# A small binder against a Flavobacteriaceae universal stress protein

A tyrosine, set near a phenylalanine on one helix, is the landmark of this site on a universal stress protein from Flavobacteriaceae. Alongside it run a largely hydrophobic strand and a more polar stretch. The starting binder, 70 residues long, lays a helix against the aromatic pair and a strand along the target's strand. All structures and binding effects here come from computation rather than measurement.

Target: MKNILVAIGQTKDAEKLIAQAVKFASYSNGKIWIIHVATPDPDSLIGRESGPQFIYDQRAENRKKEAAFIQNLAQAITQNHNIEAESILVQGAVSKVIREKVDKFNIDLVIAGHRRKDFLYNLFTANNKKDLVDELNVPLLAVPLH

Starting binder: MTVEEVIEMAKRNYRMSEEDVDALELILKYMEYGAELLIKVEDKEGNILYKLHIKEDVNGETEIRTIQLN

Computed backbone of the complex, before any changes:
């Protein structure tokens, strides 16, 4: 197992999901990829940068905080466990982004959280006719979040 | 169903190398309690033979559930 993708939706879940990834990577000398898929900015979806400048500045600052947070998580993994790690902050549809990164980085395992109502869990484990599991060529581990 | 039986079902996956089998053994040994593992099993033509849904049951035994069959 050489490349593990950890999908983190909320900062409070990071510790539990990363602990599972670190455990596997430490036994396999694997690399950890931390991905956070940001919610699209509504104004950017329609191709406008309209609105008061202070609202735009607040949105940009929030994106900086998200990027710094996952970058710090990756750095902490390397510092604390001597495991290679990288962070990925992207906008888009979660399932599409995950499939693209699995292919791009030759991911061997995807780790994600579930709360039975978590949208990531519903996309990967719901009893529906979607092809997400059909298109995912690697194991998916769903870790329980309270 | 046992860990060995789960591995034998997963080994039917044409995409699975010996390294992938070792990885699966590691996952099954160290996965968090209450975690659920999902694996697509394909033949060499890329047809889905079945999907494995692996979770621990209430008695601490591994349970396999097939999500879809061809």
């Amino acid at each position: 197992m050489k490349n593990i993708l950890v999908a983190i939706g909320q900062t409070k879940d990071a510790e539990k999901l990363i602990a599972q990834a670190v455990k596997f990577a430490s036994y396999s000398n694997g690399k950890i990829w931390i991905i956070h898929v940001a919610t699209p900015d509504p104004d950017s979806l329609i191709g406008r940068e309209s609105g008061p400048q202070f609202i735009y500045d607040q949105r940009a600052e929030n994106r900086k905080k998200e990027a710094a947070f996952i970058q710090n998580l990756a750095q902490a993994i390397t510092q604390n466990h001597n495991i290679e790690a990288e962070s990925i902050l992207v906008q888009g549809a979660v399932s599409k982004v995950i499939r693209e990164k699995v292919d791009k980085f030759n991911i061997d395992l995807v780790i994600a959280g579930h709360r039975r109502k978590d949208f990531l869990y519903n996309l990967f484990t719901a009893n529906n006719k979607k092809d997400l599991v059909d298109e995912l060529n690697v194991p998916l581990l769903a870790v329980p979040l309270h | 169903m046992t860990v060995e039986e789960v591995i034998e079902m997963a080994k039917r996956n044409y995409r699975m190398s010996e390294e992938d089998v070792d990885a699966l053994e590691l996952i099954l040994k160290y996965m968090e309690y209450g975690a659920e593992l999902l694996i697509k099993v394909e033949d060499k033509e890329g047809n889905i033979l079945y999907k494995l849904h692996i979770k621990e049951d209430v008695n601490g035994e591994t349970e396999i559930r097939t999500i879809q069959l061809n």

Each round makes several swaps in the current lead, initially the starting binder. Swapped residues are always the binder's, and the partners they touch are the target's.

## The aromatic patch and its flanks

We begin with I27T/Y30L/K51P. Ile27 packs on Met1 and Leu109, Tyr30 on Lys23, Phe24 and Tyr27, and Lys51 on Val133 while salt-bridging Asp134. Compared with the current lead, these swaps produce far looser predicted binding. No reliable pose emerges, plausibly because two helix side chains shrink while proline disturbs a strand.

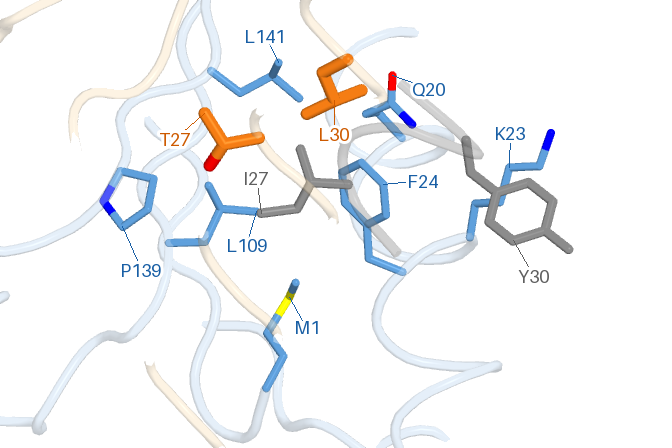
Y30L and I27T overlaid on the lead's pose near target Met1, Phe24 and Leu109, with old side chains gray, new ones orange and target residues blue. Each close-up shows one of several predicted models, with close polar atoms joined by dashes; a bond that most other predictions lack is treated as absent in the text.

In L26K/E32P/K51L, Leu26 starts on Phe24 and Tyr27, Glu32 salt-bridges Lys16, and Lys51 pairs with Asp134. Consider their combined effect, which is to leave predicted binding about level, so the lead stays. Lys26 keeps only Tyr27, Pro32 meets Gln20 and Val143, and Leu51 touches Phe124 and Val133. Both salt bridges seem dispensable, though new packing may be compensating.

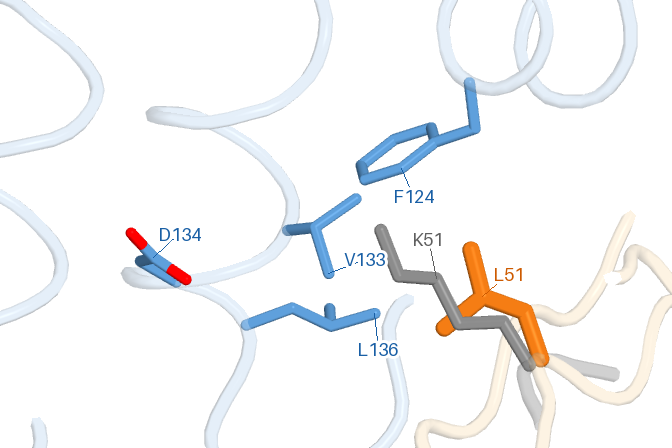
K51L beside target Phe124, Val133 and Asp134.

E32M/E36D/Q68S changes the partner of Lys16, the strand residue whose backbone hydrogen-bonds to Ala142, and a glutamine with no steady contact. Benchmarked against the lead, this variant ranks far lower for predicted binding. Its placement is uncertain. Aspartate is a poor strand former and may unsettle the pairing.

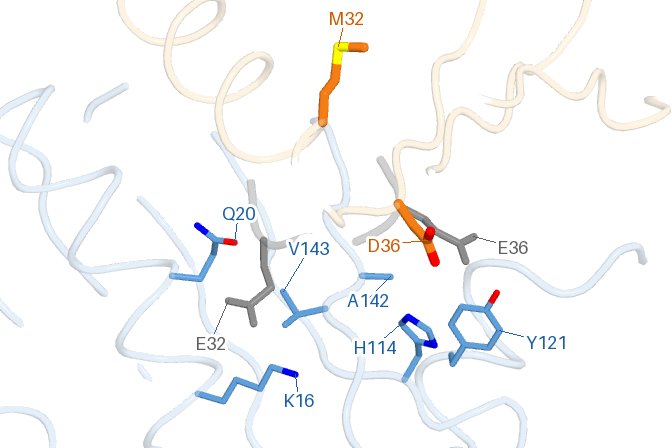
E36D and E32M overlaid on the lead's pose, near target Lys16, Gln20 and Ala142.

Y30F/I48P/Q68V removes the hydroxyl from Tyr30 on the aromatic patch, replaces Ile48, which rests on Asp134, and changes the unengaged Gln68. Relative to the lead, modelled binding is much looser, with no dependable pose. Tyr30's hydrogen bond to Gln20 uses its backbone, so that bond does not explain a need for the hydroxyl. The proline could equally be responsible.

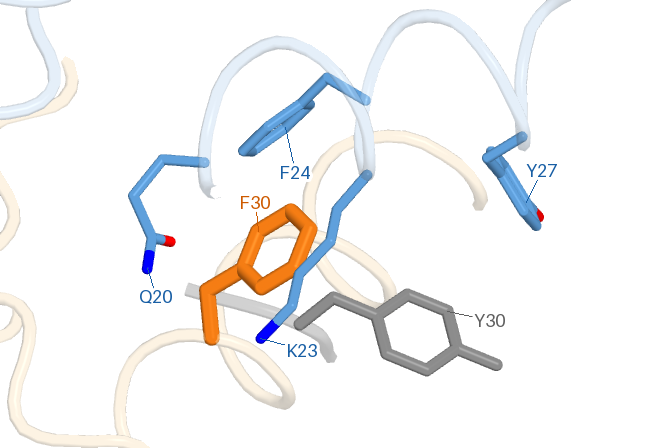
Y30F among target Gln20, Lys23, Phe24 and Tyr27.

L26V/I27M/K40D alters the helix residues on Phe24 and Met1, plus Lys40, which hydrogen-bonds to Asn137 and the backbone of Asp134. Together they tend to worsen predicted binding. Val26 loses Phe24, Met27 trades Leu109 for Phe24 and Pro139, and Asp40 only grazes the target. A short acid probably cannot replace lysine's reach and hydrogen-bond donation here.

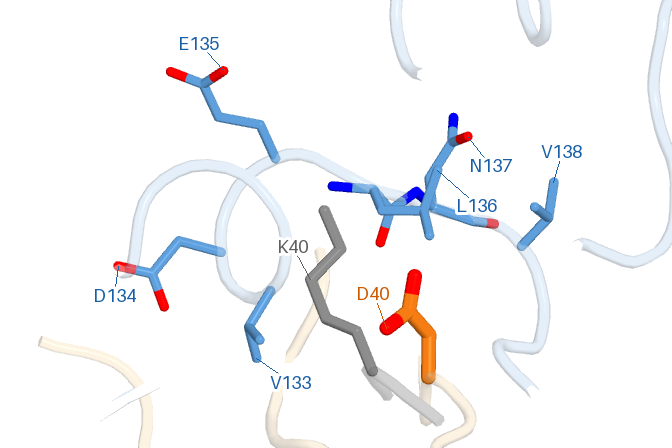
K40D beside target Asp134, Leu136 and Asn137.

L26F/E42D/K51R replaces the leucine on Phe24 and Tyr27, a glutamate grazing Asn137, and the lysine paired with Asp134. Against the lead, it ranks about equally for predicted binding and is not kept. Phe26 adds Lys23, Asp42 stays marginal, and Arg51 preserves the salt bridge. Binder Tyr30 loses its packing on Lys23, so contacts may simply be redistributed.

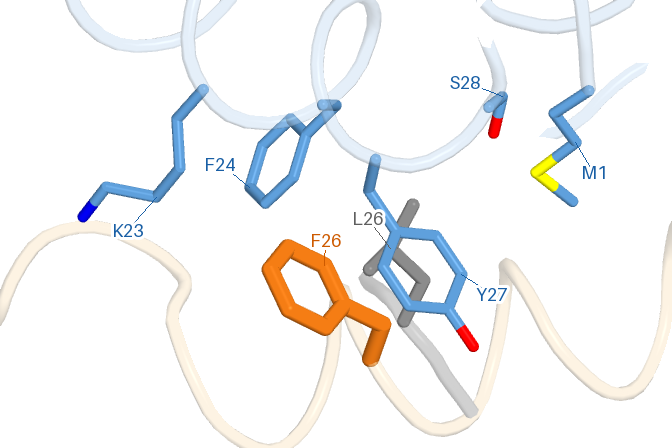
L26F near target Lys23, Phe24 and Tyr27.

L26F/Y30V/K51S changes both Leu26 and Tyr30 on the aromatic patch, along with the partner of Asp134. Compared with the lead, it gives far looser predicted binding and no convincing pose. Phe26 was just tolerated, so suspicion falls on Ser51 and especially Val30, which is small and poorly suited to a helix.

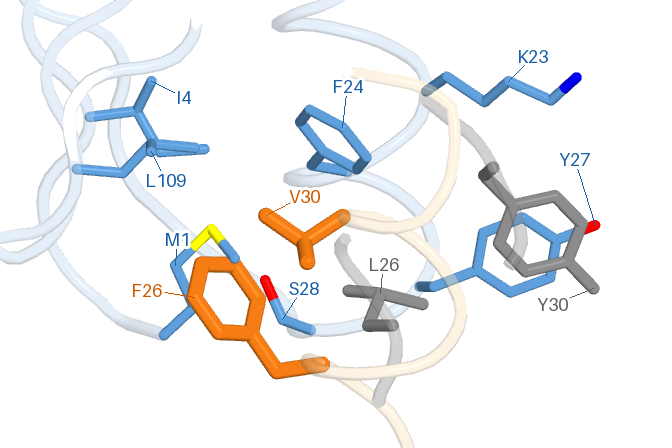
Y30V and L26F overlaid on the lead's pose, near target Lys23, Phe24 and Tyr27.

## The paired strands and the neighbouring helix

Consider A35L/E36Q/L37F, where Ala35 and Leu37 both rest on Leu141 and Glu36 pairs with Ala142. Predicted binding worsens sharply. Yet Leu35 adds Gln20 and Val143, Gln36 adds Leu120, and Phe37 adds Pro139 and Leu140. Binder Met31 loses Leu141 and Tyr30 loses its bond to Gln20, suggesting that the extra bulk displaces its neighbours.

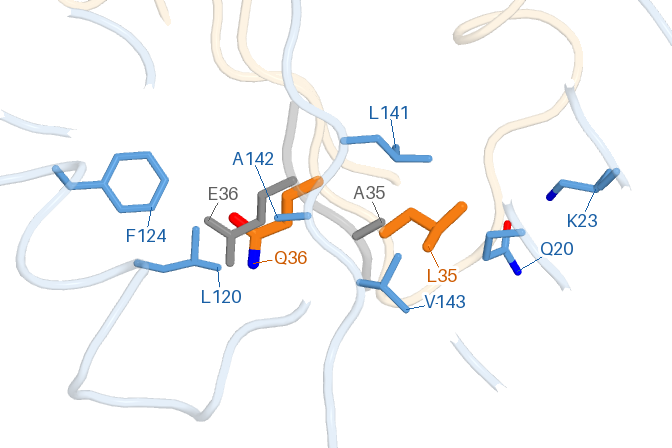
E36Q and A35L near target Leu120, Leu141, Ala142 and Val143.

Y30L/K40Y/E42K replaces the tyrosine on Phe24 and Tyr27, the lysine bonded to Asp134 and Asn137, and the glutamate grazing Asn137. Benchmarked against the lead, it ranks far lower for predicted binding. The model cannot place it reliably, perhaps because aromatic packing and polar anchoring are disturbed together.

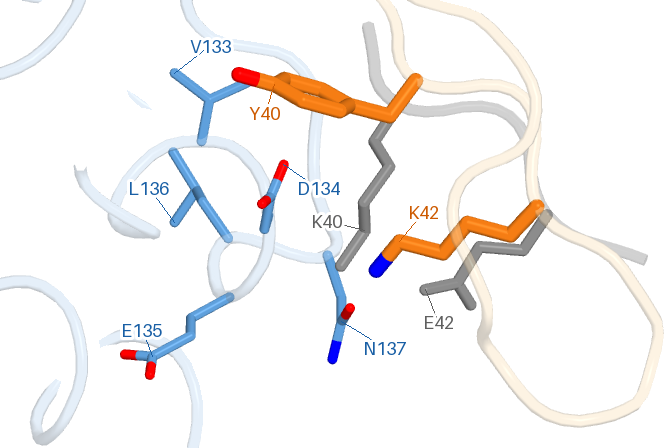
K40Y and E42K overlaid on the lead's pose, near target Asp134 and Asn137.

Y30F/A35M/L37P combines a change on the aromatic patch with swaps of Ala35 and Leu37, both on Leu141. Relative to the lead, it produces much looser computed binding, without a settled pose. Proline lacks a backbone NH and could distort the strand, so Phe30 cannot be judged separately.

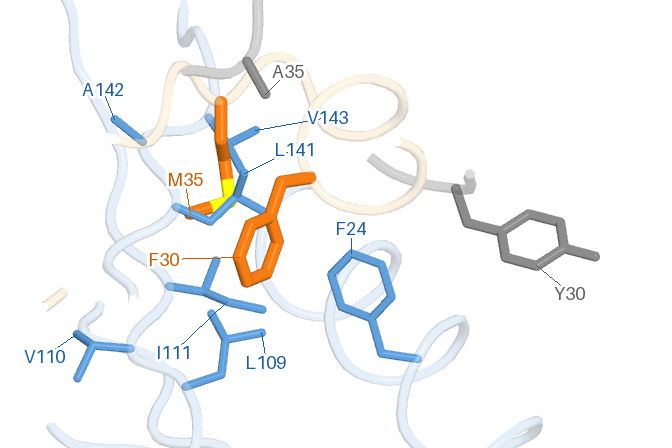
Y30F and A35M overlaid on the lead's pose, near target Phe24 and Leu141.

Take R15P/Y30F/E36L, in which Arg15 starts against Asn137, Tyr30 against the aromatic pair and Glu36 opposite Ala142. The combination greatly worsens predicted binding and leaves the pose unresolved. Every Tyr30 replacement so far has ended this way, which suggests that tyrosine matters, although other swaps always accompany it.

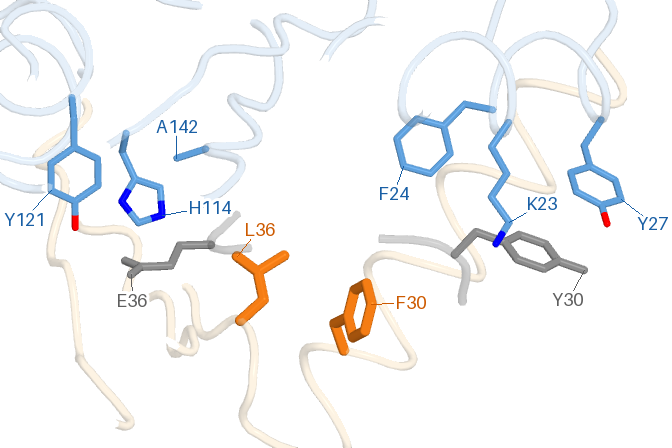
Y30F and E36L overlaid on the lead's pose, near target Phe24, Tyr27 and Ala142.

L26E/E32S/E36P changes the residues facing Phe24, Lys16 and Ala142, respectively. Against the lead, it ranks far lower for predicted binding, and no trustworthy pose remains. Proline probably disrupts the backbone pairing, while an acid may sit badly on the aromatic patch.

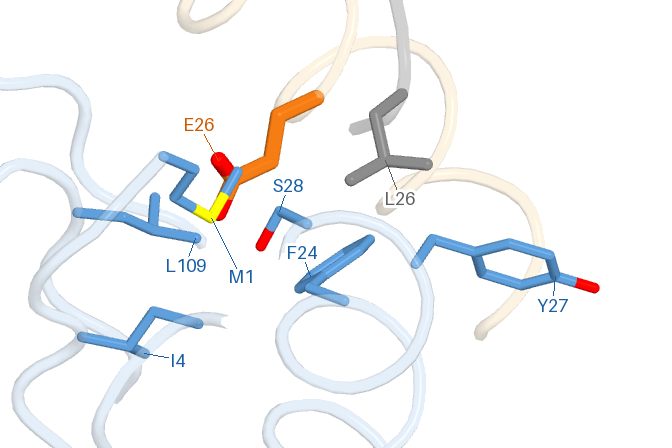
L26E overlaid on the lead's pose, near target Met1, Phe24 and Tyr27.

R15F/E32A/L38F replaces the arginine on Asn137, the glutamate on Lys16, and Leu38, which packs and pairs with Leu140. Compared with the lead, predicted binding is roughly equivalent, so nothing carries forward. Phe15 makes no steady contact, Ala32 keeps the backbone bond to Gln20, and Phe38 retains the pairing while reaching Leu120, Phe124 and Val133. That hydrophobic cluster apparently has room for a ring.

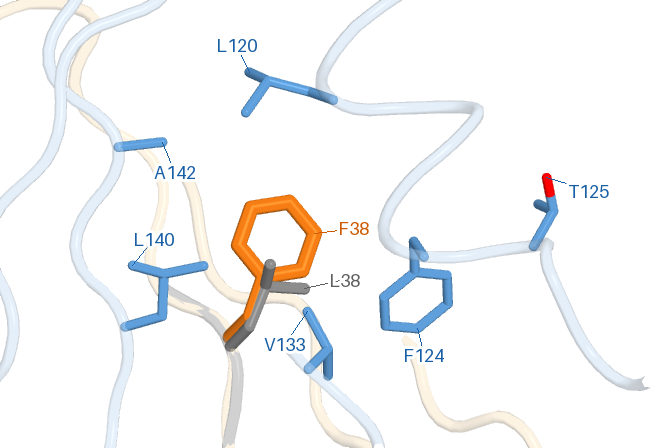
L38F among target Leu120, Phe124, Val133 and Leu140.

Consider A35V/E36I/K51G, which changes the contacts with Leu141, Ala142 and Asp134. It substantially worsens predicted binding, leaving no credible pose. Branched side chains may crowd the start of the pairing strand, and glycine may loosen the next strand.

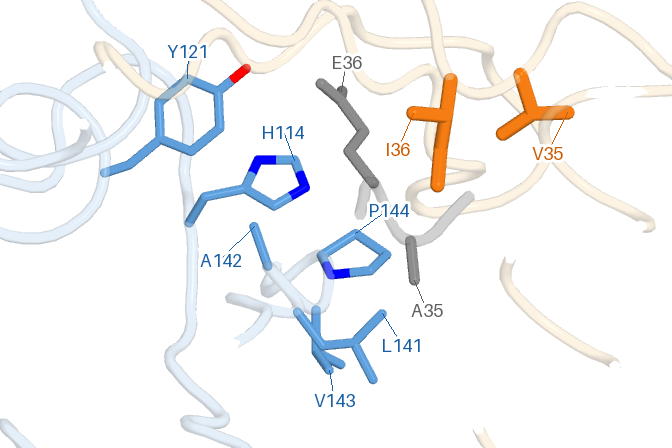
A35V and E36I overlaid on the lead's pose, near target Leu141, Ala142 and Val143.

## The connecting loop and the helix face

In E32Y/E36S/E42S, Glu32 begins salt-bridged to Lys16, Glu36 paired with Ala142, and Glu42 barely reaching Asn137. Benchmarked against the lead, the variant ranks higher for predicted binding and becomes the current lead. Tyr32 packs on Lys16, Gln20 and Val143 and hydrogen-bonds to the backbone of Lys16 and Gln20. Ser36 keeps the pairing, and Ser42 has no steady contact. The ring's broad coverage is a plausible cause, but it is not isolated from the serines.

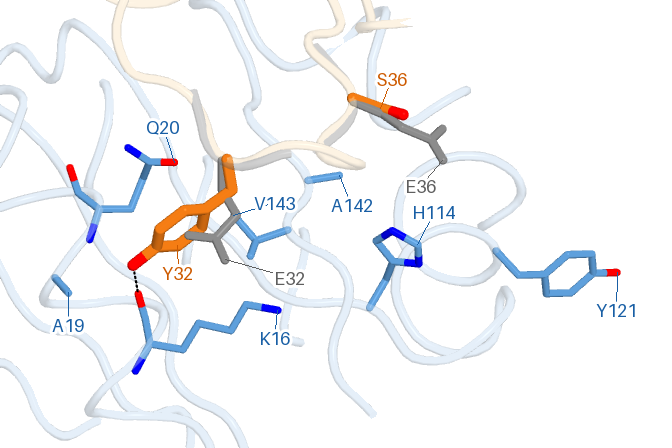
E32Y and E36S near target Lys16, Gln20, Ala142 and Val143.

L26F/S36E/E45S changes Leu26, now on Met1, Phe24 and Tyr27, restores glutamate opposite Ala142, and replaces the unengaged Glu45. Compared with the new lead, it produces tighter predicted binding and is kept. Phe26 adds Ser28 and Glu36 packs on Leu120, while Ser45 stays clear. Binder Tyr32 shifts from Lys16 toward Ala19 and Lys23, losing its bonds to the target backbone. Broader packing may explain the gain, but Phe26 brought no net benefit in earlier combinations, so context probably matters.

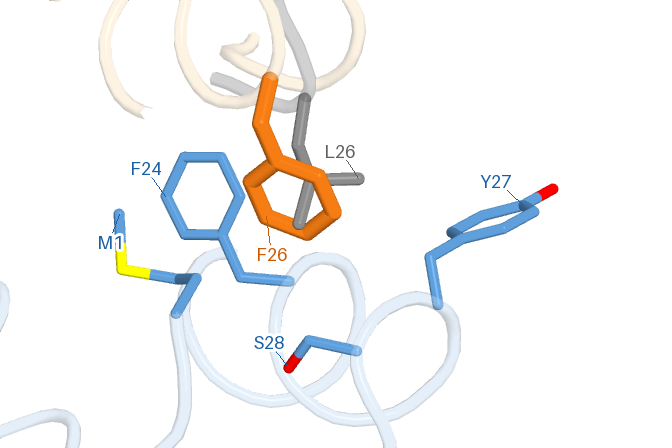
L26F among target Met1, Phe24, Tyr27 and Ser28.

## What the site asks for

The best design carries L26F/E32Y/E42S/E45S, with position 36 back to glutamate. Its interface is confidently modelled, and its predicted binding is far better than the start's.

Final binder: MTVEEVIEMAKRNYRMSEEDVDALEFILKYMYYGAELLIKVSDKSGNILYKLHIKEDVNGETEIRTIQLN

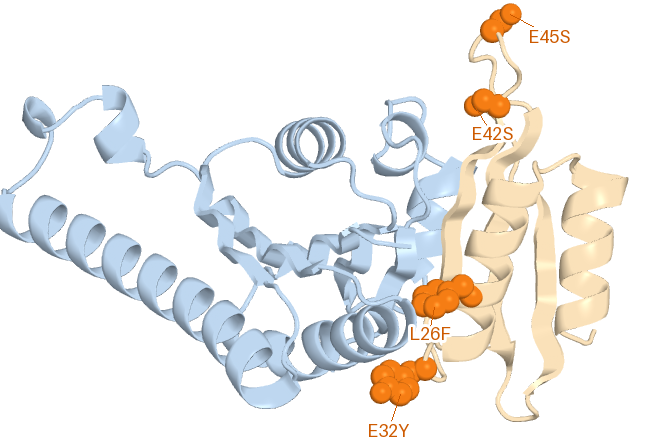
The final complex, with the target pale blue, the binder pale orange and side chains that differ from the start as orange spheres.

The predictions favor broad nonpolar coverage of the target's Met1, Phe24 and Tyr27, supplied by binder Phe26, Ile27 and Tyr30, with Tyr30 best left alone. Binder Tyr32 extends that coverage to the target's Ala19, Gln20 and Lys23.

They also favor an intact strand, with binder positions 36 and 38 bonded to the backbone of target Ala142 and Leu140. Glutamate or serine fits at 36, and leucine or phenylalanine at 38. Binder Met31, a small Ala35 and Leu37 cover target Leu141. At the polar end, binder Lys40 supplies hydrogen bonds around target Asp134 and Asn137, while position 51 accepts lysine, arginine or leucine.

Since swaps always came in groups, the cautions are inferences: avoid proline in the binder's strands, extra bulk at 35, aspartate at 36 or 40, and any replacement of Tyr30.